# A helical minibinder against a bacterial CBS domain protein

The target was a bacterial CBS domain protein. Its site comprised a long, leucine-rich helical stretch, a neighboring helical segment and an arginine-bearing loop.

Target sequence: MSIGQFCIRDTVIVDKDDTIVEAAKVMRAHHVGSVVVVEEAEGGCKPLGILTDRDLVVEILAEEVAPDAVTVGDVMSFELVTAQEQDGLWETLQRMRAHGVRRIPVVDERGLLVGIISADDYLEILAGELGELARLLAREKGREEQARSA

Starting binder: QDEKEVVIKKLAELFIKLKKNSTDPEVNKKVKEYAKILFILLDIFSDDDDDDDEEEAAKIFASFFQ

Predicted structure:
């Protein structure tokens, strides 16, 4: 099972040179609490990090500056953890725990953004896998009961 | 919040059902692997100070696999 099979391809992004006001508007318009910060590259976008609504709140309150003059790049830490489409699904979750991140951008072989996966997505995937095991077990019990009745 | 809690409860029910009804060593191995994955997820979520109810549910669930 790979990251590329399960990552969310409809990724909400902002540019590092966007203002924090523009980033907040993007979050509101898309009903998201986080966005991937990118820079343009040939053929797509390279991820630089993740920006959250909590990050924006803390920066506005702490800095007492005009928000329309502050860029995403001014406030964010550019320490990035990414996954590739071919990476193992569960191995990537362990990396997320080790780095203390709840979301991880997914890149192709060129380092261009292709998606994102979150801890919440992993929870849904796990539920699907267990449900499949339970369904297989129920099918086996049904076959045993039918064989006894025959 | 509510949707996450619903999924966690569904997972707990599935783990209990699988543990109770499976004698297949390969199924039991997968169930143990998936239980470890759930603990990783719950650890990631527990860094959020606002999710005390999730942490309590996780403690109850973990008692079935310790």
């Amino acid at each position: 099972m790979s990251i590329g099979q399960f990552c969310i391809r409809d990724t909400v992004i902002v540019d590092k040179d966007d203002t924090i006001v523009e980033a907040a508007k993007v979050m509101r318009a898309h009903h998201v609490g986080s966005v991937v910060v990118v820079e343009e590259a040939e053929g797509g976008c390279k991820p630089l990090g993740i920006l959250t609504d909590r990050d924006l709140v803390v920066e506005i309150l702490a800095e007492e500056v005009a928000p329309d003059a502050v860029t995403v790049g001014d406030v964010m830490s550019f320490e990035l953890v990414t996954a590739q489409e071919q990476d193992g699904l569960w191995e990537t979750l362990q990396r997320m725990r080790a780095h203390g991140v709840r979301r991880i951008p997914v890149v192709d072989e060129r380092g261009l953004l292709v998606g994102i996966i979150s801890a919440d997505d992993y929870l849904e995937i796990l539920a699907g896998e267990l449900g499949e095991l339970a369904r297989l077990l129920a099918r086996e019990k049904g076959r045993e009961e039918q064989a006894r009745s025959a | 919040q509510d949707e996450k809690e619903v999924v966690i409860k569904k997972l707990a029910e599935l783990f209990i059902k699988l543990k109770k009804n499976s004698t297949d060593p390969e199924v039991n191995k997968k169930v143990k692997e998936y239980a470890k994955i759930l603990f990783i997820l719950l650890d990631i979520f527990s860094d959020d100070d606002d999710d005390d109810d999730e942490e309590e549910a996780a403690k109850i669930f973990a008692s079935f696999f310790q």

The 66-residue binder met the site mainly through its first two helices. Each step mutated the parent sequence, meaning the best design up to that point. All structures and binding effects here were computed, and none was measured experimentally.

## The first helix and the end of the second

Step 1 combined Leu11 to Phe, Ile44 to Arg and Asp48 to Gly, and was predicted to bind far worse. In the parent sequence, first-helix Leu11 lay against target Leu123, Leu126, Ala127 and Leu130. Second-helix Ile44 touched target Leu93, Arg97 and Arg102, and loop residue Asp48 formed a salt bridge with Arg102. The mutant could not be placed reliably, so charge repulsion from those arginines was only a possible cause.

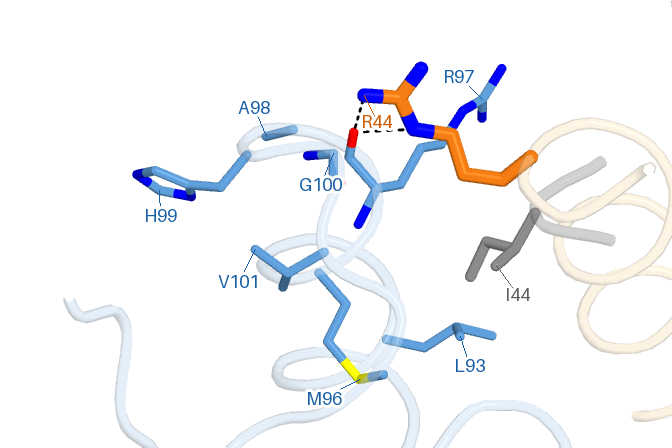
Binder Ile44 to Arg near target Leu93, Met96 and Arg97, with the old side chain gray, the new one orange and target residues blue. Here and below, any dashes link polar atoms that lie close in one sampled model; some don't hold up in repeat predictions, and the text doesn't count them.

Step 2, Val7 to Pro, Leu11 to Pro and Phe45 to Asp, was also expected to reduce affinity sharply. Again no dependable complex emerged. Val7 had touched target Leu123, and Phe45 had covered target Arg102, Ala119 and Asp120. The prolines may have disrupted the first helix, while Asp45 could have repelled Asp120.

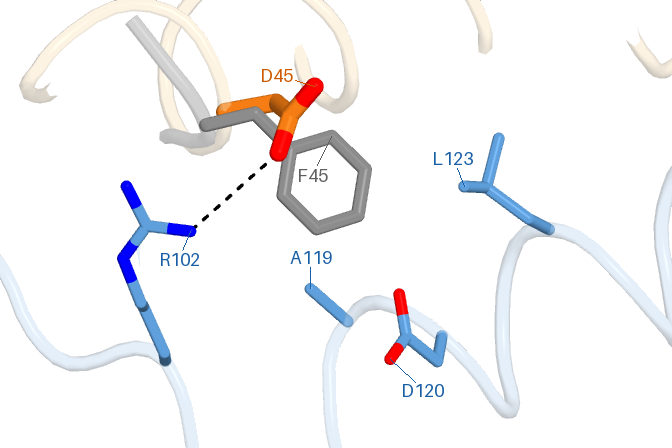
Binder Phe45 to Asp beside target Arg102, Ala119 and Asp120.

In step 3, Leu11 to Met was predicted to strengthen binding, and it entered the parent sequence. Methionine kept target Leu126, Ala127 and Leu130 but released Leu123, which binder Lys4 now touched. Its flexible, unbranched chain may have fitted this hydrophobic surface more comfortably.

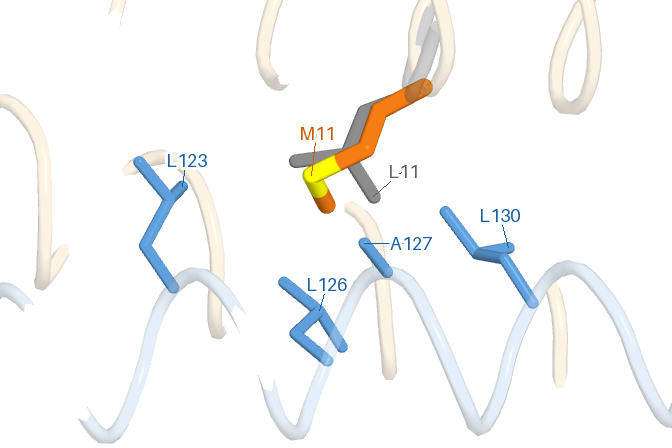
Binder Leu11 to Met among target Leu123, Leu126, Ala127 and Leu130.

## The tryptophan patch and the leucine stripe

Step 4, Ile37 to Phe in the second helix, left predicted binding about the same and was not kept. The ring met the same target residues as isoleucine, Trp90 and Leu126, while binder Ile44 lost target Leu93.

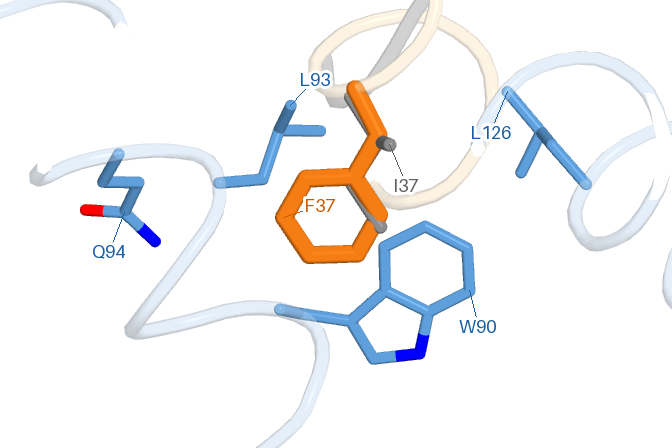
Binder Ile37 to Phe near target Trp90, Leu93 and Leu126.

Leu18 to Phe, in step 5, was computed to be unfavorable. Both side chains reached from the first helix to target Leu130, Leu133, Ala134 and Leu137, but binder Ser22 lost Leu137. The larger ring may have crowded an already filled space.

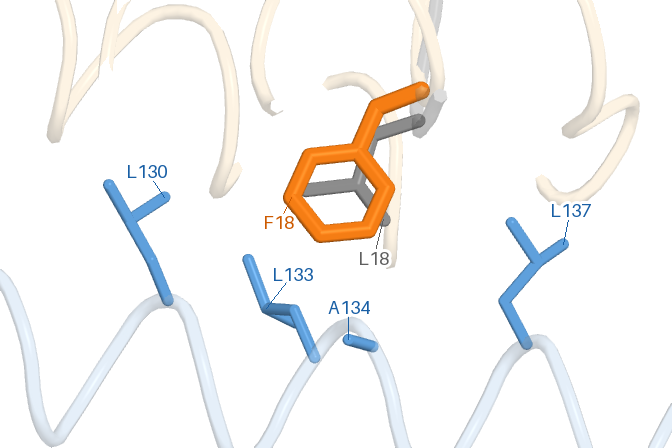
Binder Leu18 to Phe against target Leu130, Leu133, Ala134 and Leu137.

Step 6, Asp52 to Pro, made little difference to predicted affinity and was dropped. Neither residue at this third-helix position had a lasting contact with the target.

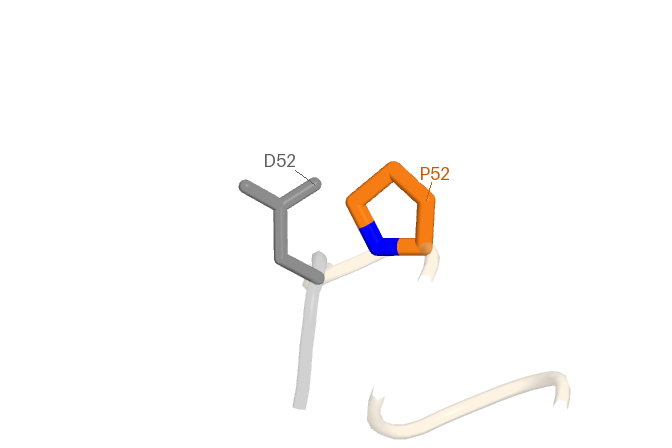
Binder Asp52 to Pro, with the old binder overlaid on the new pose and no target residue near enough to draw.

Step 7 brought Met11 to Arg, Phe15 to Met and Val27 to Glu, and was predicted to weaken binding greatly. Arg11 lost target Leu126, while first-helix Met15 retained Leu130. In the second helix, Glu27 exchanged valine's contact with target Leu133 for a position near the like-charged Glu140. Either new charge could have been costly on this largely nonpolar face.

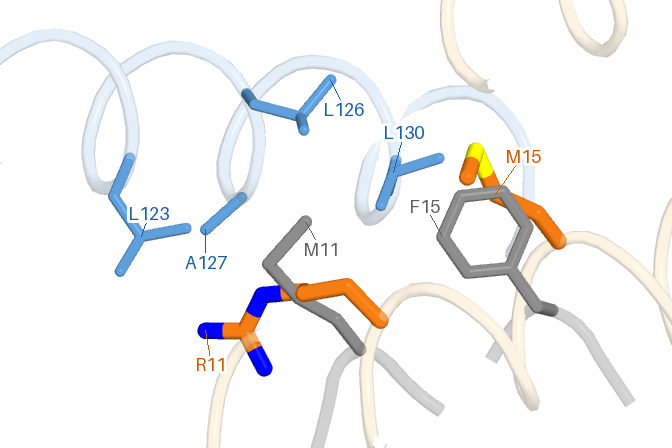
Binder Met11 to Arg and Phe15 to Met by target Leu126, Ala127 and Leu130.

With Leu18 to Val, step 8 was predicted to bind worse. Valine only grazed target Leu130, Leu133 and Leu137 and no longer reached Ala134. Together with step 5, this suggested that leucine's size and shape suited the spot.

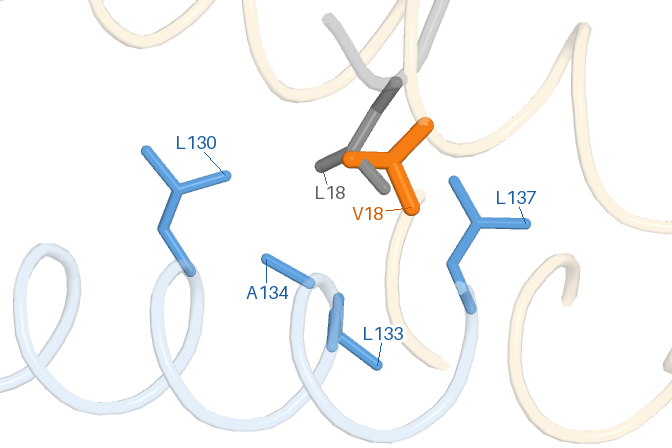
Binder Leu18 to Val facing target Leu130, Leu133, Ala134 and Leu137.

Step 9 joined Ile8 to Val, Ser22 to Asn and Leu38 to Ile, and was computed to be strongly unfavorable. The shorter first-helix Val8 lost target Leu123, and loop residue Asn22 lost Leu137. Second-helix Ile38 still touched target Leu126. Thinner packing at both ends of the leucine stripe was a plausible cause.

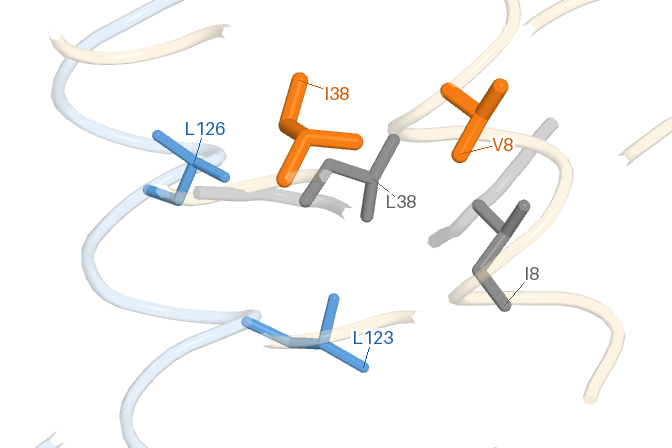
Binder Leu38 to Ile and Ile8 to Val near target Leu123 and Leu126.

Phe15 to Ile, Leu18 to Phe and Val27 to Ala, in step 10, were together expected to reduce affinity. Ile15 kept target Leu130, but Phe18 lost it, and Ala27 fell short of Leu133. Phe18 had been unfavorable alone, so the other mutations' effects remained unclear.

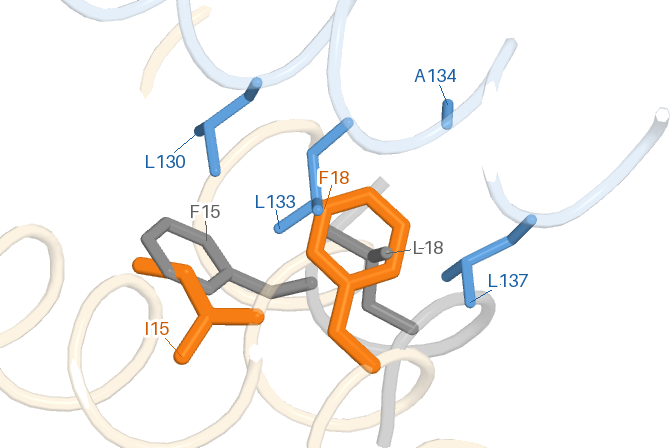
Binder Leu18 to Phe and Phe15 to Ile along target Leu130, Leu133 and Leu137.

Step 11 combined Val7 to Arg, Val31 to Ala and Ile37 to Phe, and was predicted to bind better. All three passed into the parent sequence. Arg7 preserved the contact with target Leu123 and added a salt bridge to Glu124, a pairing suited to its long stem and charged tip. Second-helix Ala31, like valine, only brushed target Leu133, while Phe37 added Leu93 to Trp90 and Leu126. Since Phe37 alone had changed little, the gain probably required at least one of the other mutations.

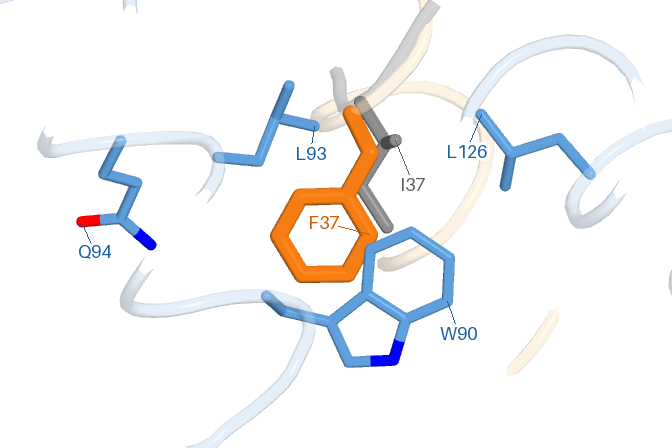
Binder Ile37 to Phe beside target Trp90, Leu93 and Leu126.

Step 12 tried Leu18 to Phe in this new background, and it was again predicted to weaken binding. The ring added target Leu130 to leucine's Leu133, Ala134 and Leu137, so the contacts alone did not explain the loss.

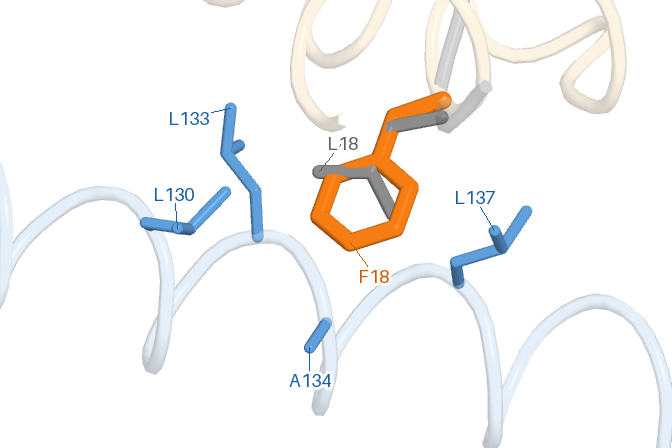
Binder Leu18 to Phe next to target Leu130, Leu133, Ala134 and Leu137.

## Around the target's arginine loop

Step 13, Ala31 to Met, Phe37 to Ile and Phe45 to Tyr, was predicted to bind much worse. Met31 still only skimmed target Leu133, and Ile37 gave up Leu93. Tyr45 kept phenylalanine's contacts and added hydrogen bonds to target Asp120 and the backbones of Ala119 and Asp120. Elsewhere, the binder's Ser22 and Thr23 lost hydrogen bonds to target Glu140. The new bonds apparently could not offset the combined cost.

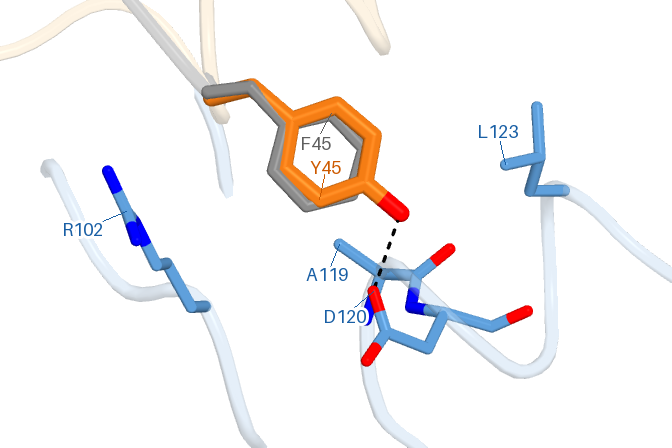
Binder Phe45 to Tyr near target Arg102, Ala119 and Asp120.

In step 14, Ile8 to Val, Thr23 to Ser and Ile44 to Tyr were expected to reduce affinity greatly. Val8 kept target Leu123, and loop residue Ser23 kept the hydrogen bonds to Glu140. Tyr44 replaced isoleucine's packing on target Met96 and Arg97 with hydrogen bonds to their backbones and reached Val101 and Ala119. Binder Phe45 lost its backbone hydrogen bond to target Arg102. The bulky tyrosine may have disturbed this end, though its effect was not isolated.

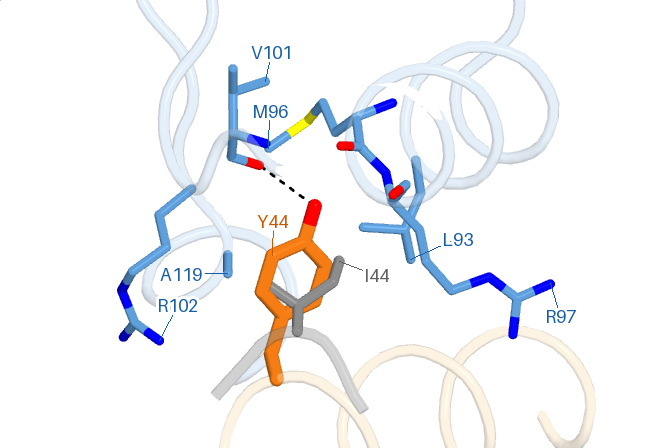
Binder Ile44 to Tyr among target Met96, Arg97, Val101 and Arg102.

## The edges of the hydrophobic face

Step 15, Leu14 to Arg in the first helix, left predicted affinity essentially unchanged and was not adopted. Both residues touched target Leu130, arginine presumably through its nonpolar stem.

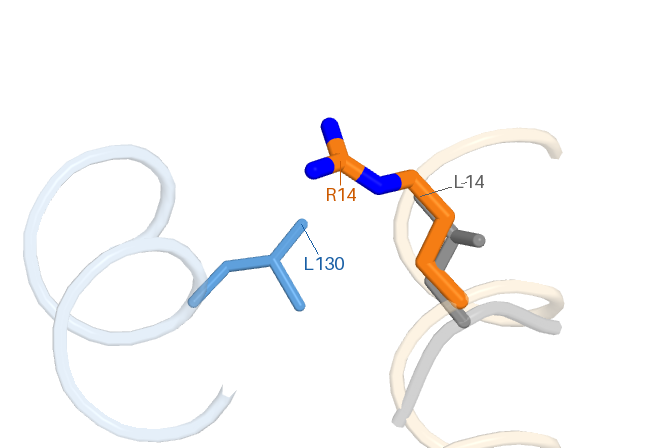
Binder Leu14 to Arg beside target Leu130.

Asn21 to Gln, in step 16, was computed to be unfavorable. At the end of the first helix, glutamine kept target Leu137 and gained a backbone hydrogen bond with Lys141. However, binder Arg7 and Met11 both lost target Leu123, and Met11 also lost Leu130, suggesting that the helix had shifted.

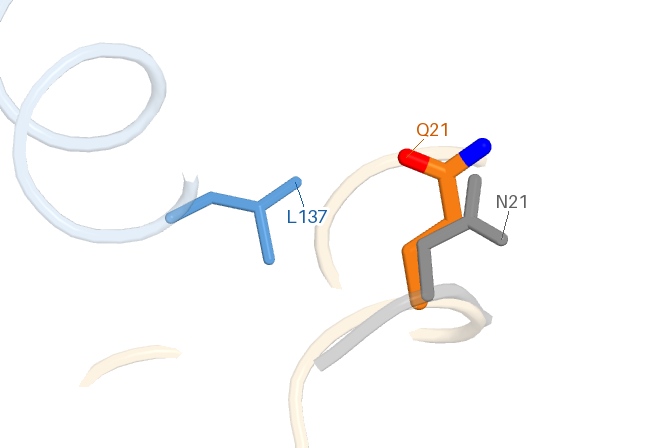
Binder Asn21 to Gln beside target Leu137.

Step 17 combined Ser22 to Thr, Val27 to Ile and Phe37 to Tyr, and was predicted to bind worse. Thr22 lacked serine's hydrogen bond to target Glu140, and binder Thr23 lost its bonds there too. Ile27 extended valine's contact with target Leu136 to Leu133 and Leu137, while Tyr37 lost Leu93. The lost polar anchoring may have outweighed the added packing.

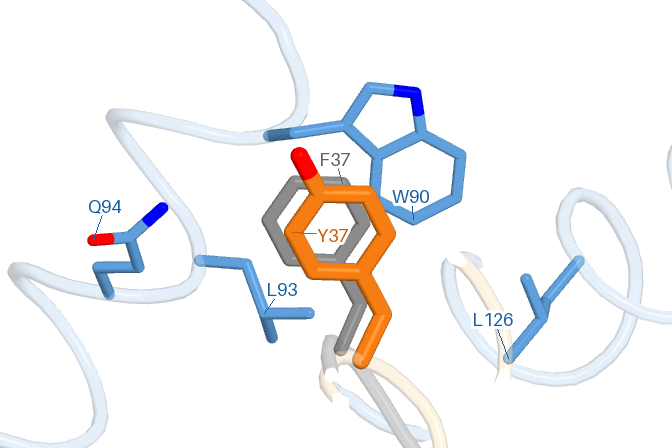
Binder Phe37 to Tyr near target Trp90, Leu93 and Leu126.

## What the target favored

The best design came from step 11 and carried Val7 to Arg, Leu11 to Met, Val31 to Ala and Ile37 to Phe. It was predicted to bind far better than the starting binder, with a confidently modelled interface.

Final binder: QDEKEVRIKKMAELFIKLKKNSTDPEVNKKAKEYAKFLFILLDIFSDDDDDDDEEEAAKIFASFFQ

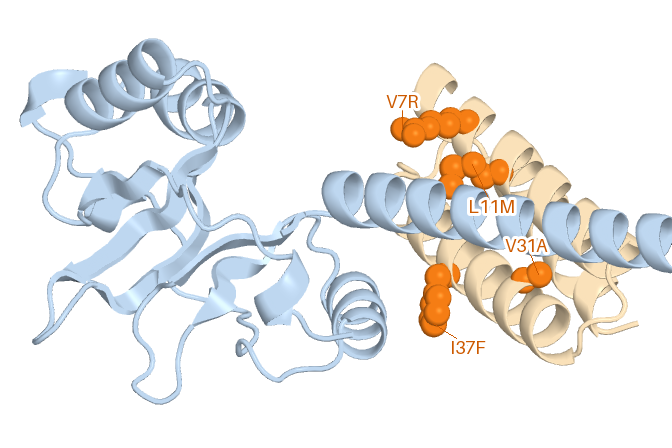
The final complex, with the target pale blue, the binder pale orange and the mutated side chains as orange spheres.

The predictions favored continuous nonpolar coverage of the target's stripe from Leu123 to Leu137, supplied by binder Ile8, Met11, Phe15, Leu18, Tyr34 and Leu38. Single mutations gave the firmest evidence: methionine outperformed leucine at position 11, leucine outperformed phenylalanine and valine at 18, and asparagine outperformed glutamine at 21. Position 14 tolerated arginine.

Hydrophobic binder residues Phe37, Ile40, Leu41, Ile44 and Phe45 covered the adjoining target patch from Trp90 and Leu93 to Arg102 and Ala119. Polar partners lined the rim: binder Lys4 with target Asp120, Arg7 with Glu124, Tyr34 with Glu129, and Ser22 and Thr23 with Glu140.

On the weaker evidence of combined mutations, the predictions disfavored prolines in the first helix, charges at binder positions 11, 27, 44 and 45, and tyrosine at 37, 44 or 45. They favored a close nonpolar fit with an intact polar rim over simply adding bulk or hydrogen bonds.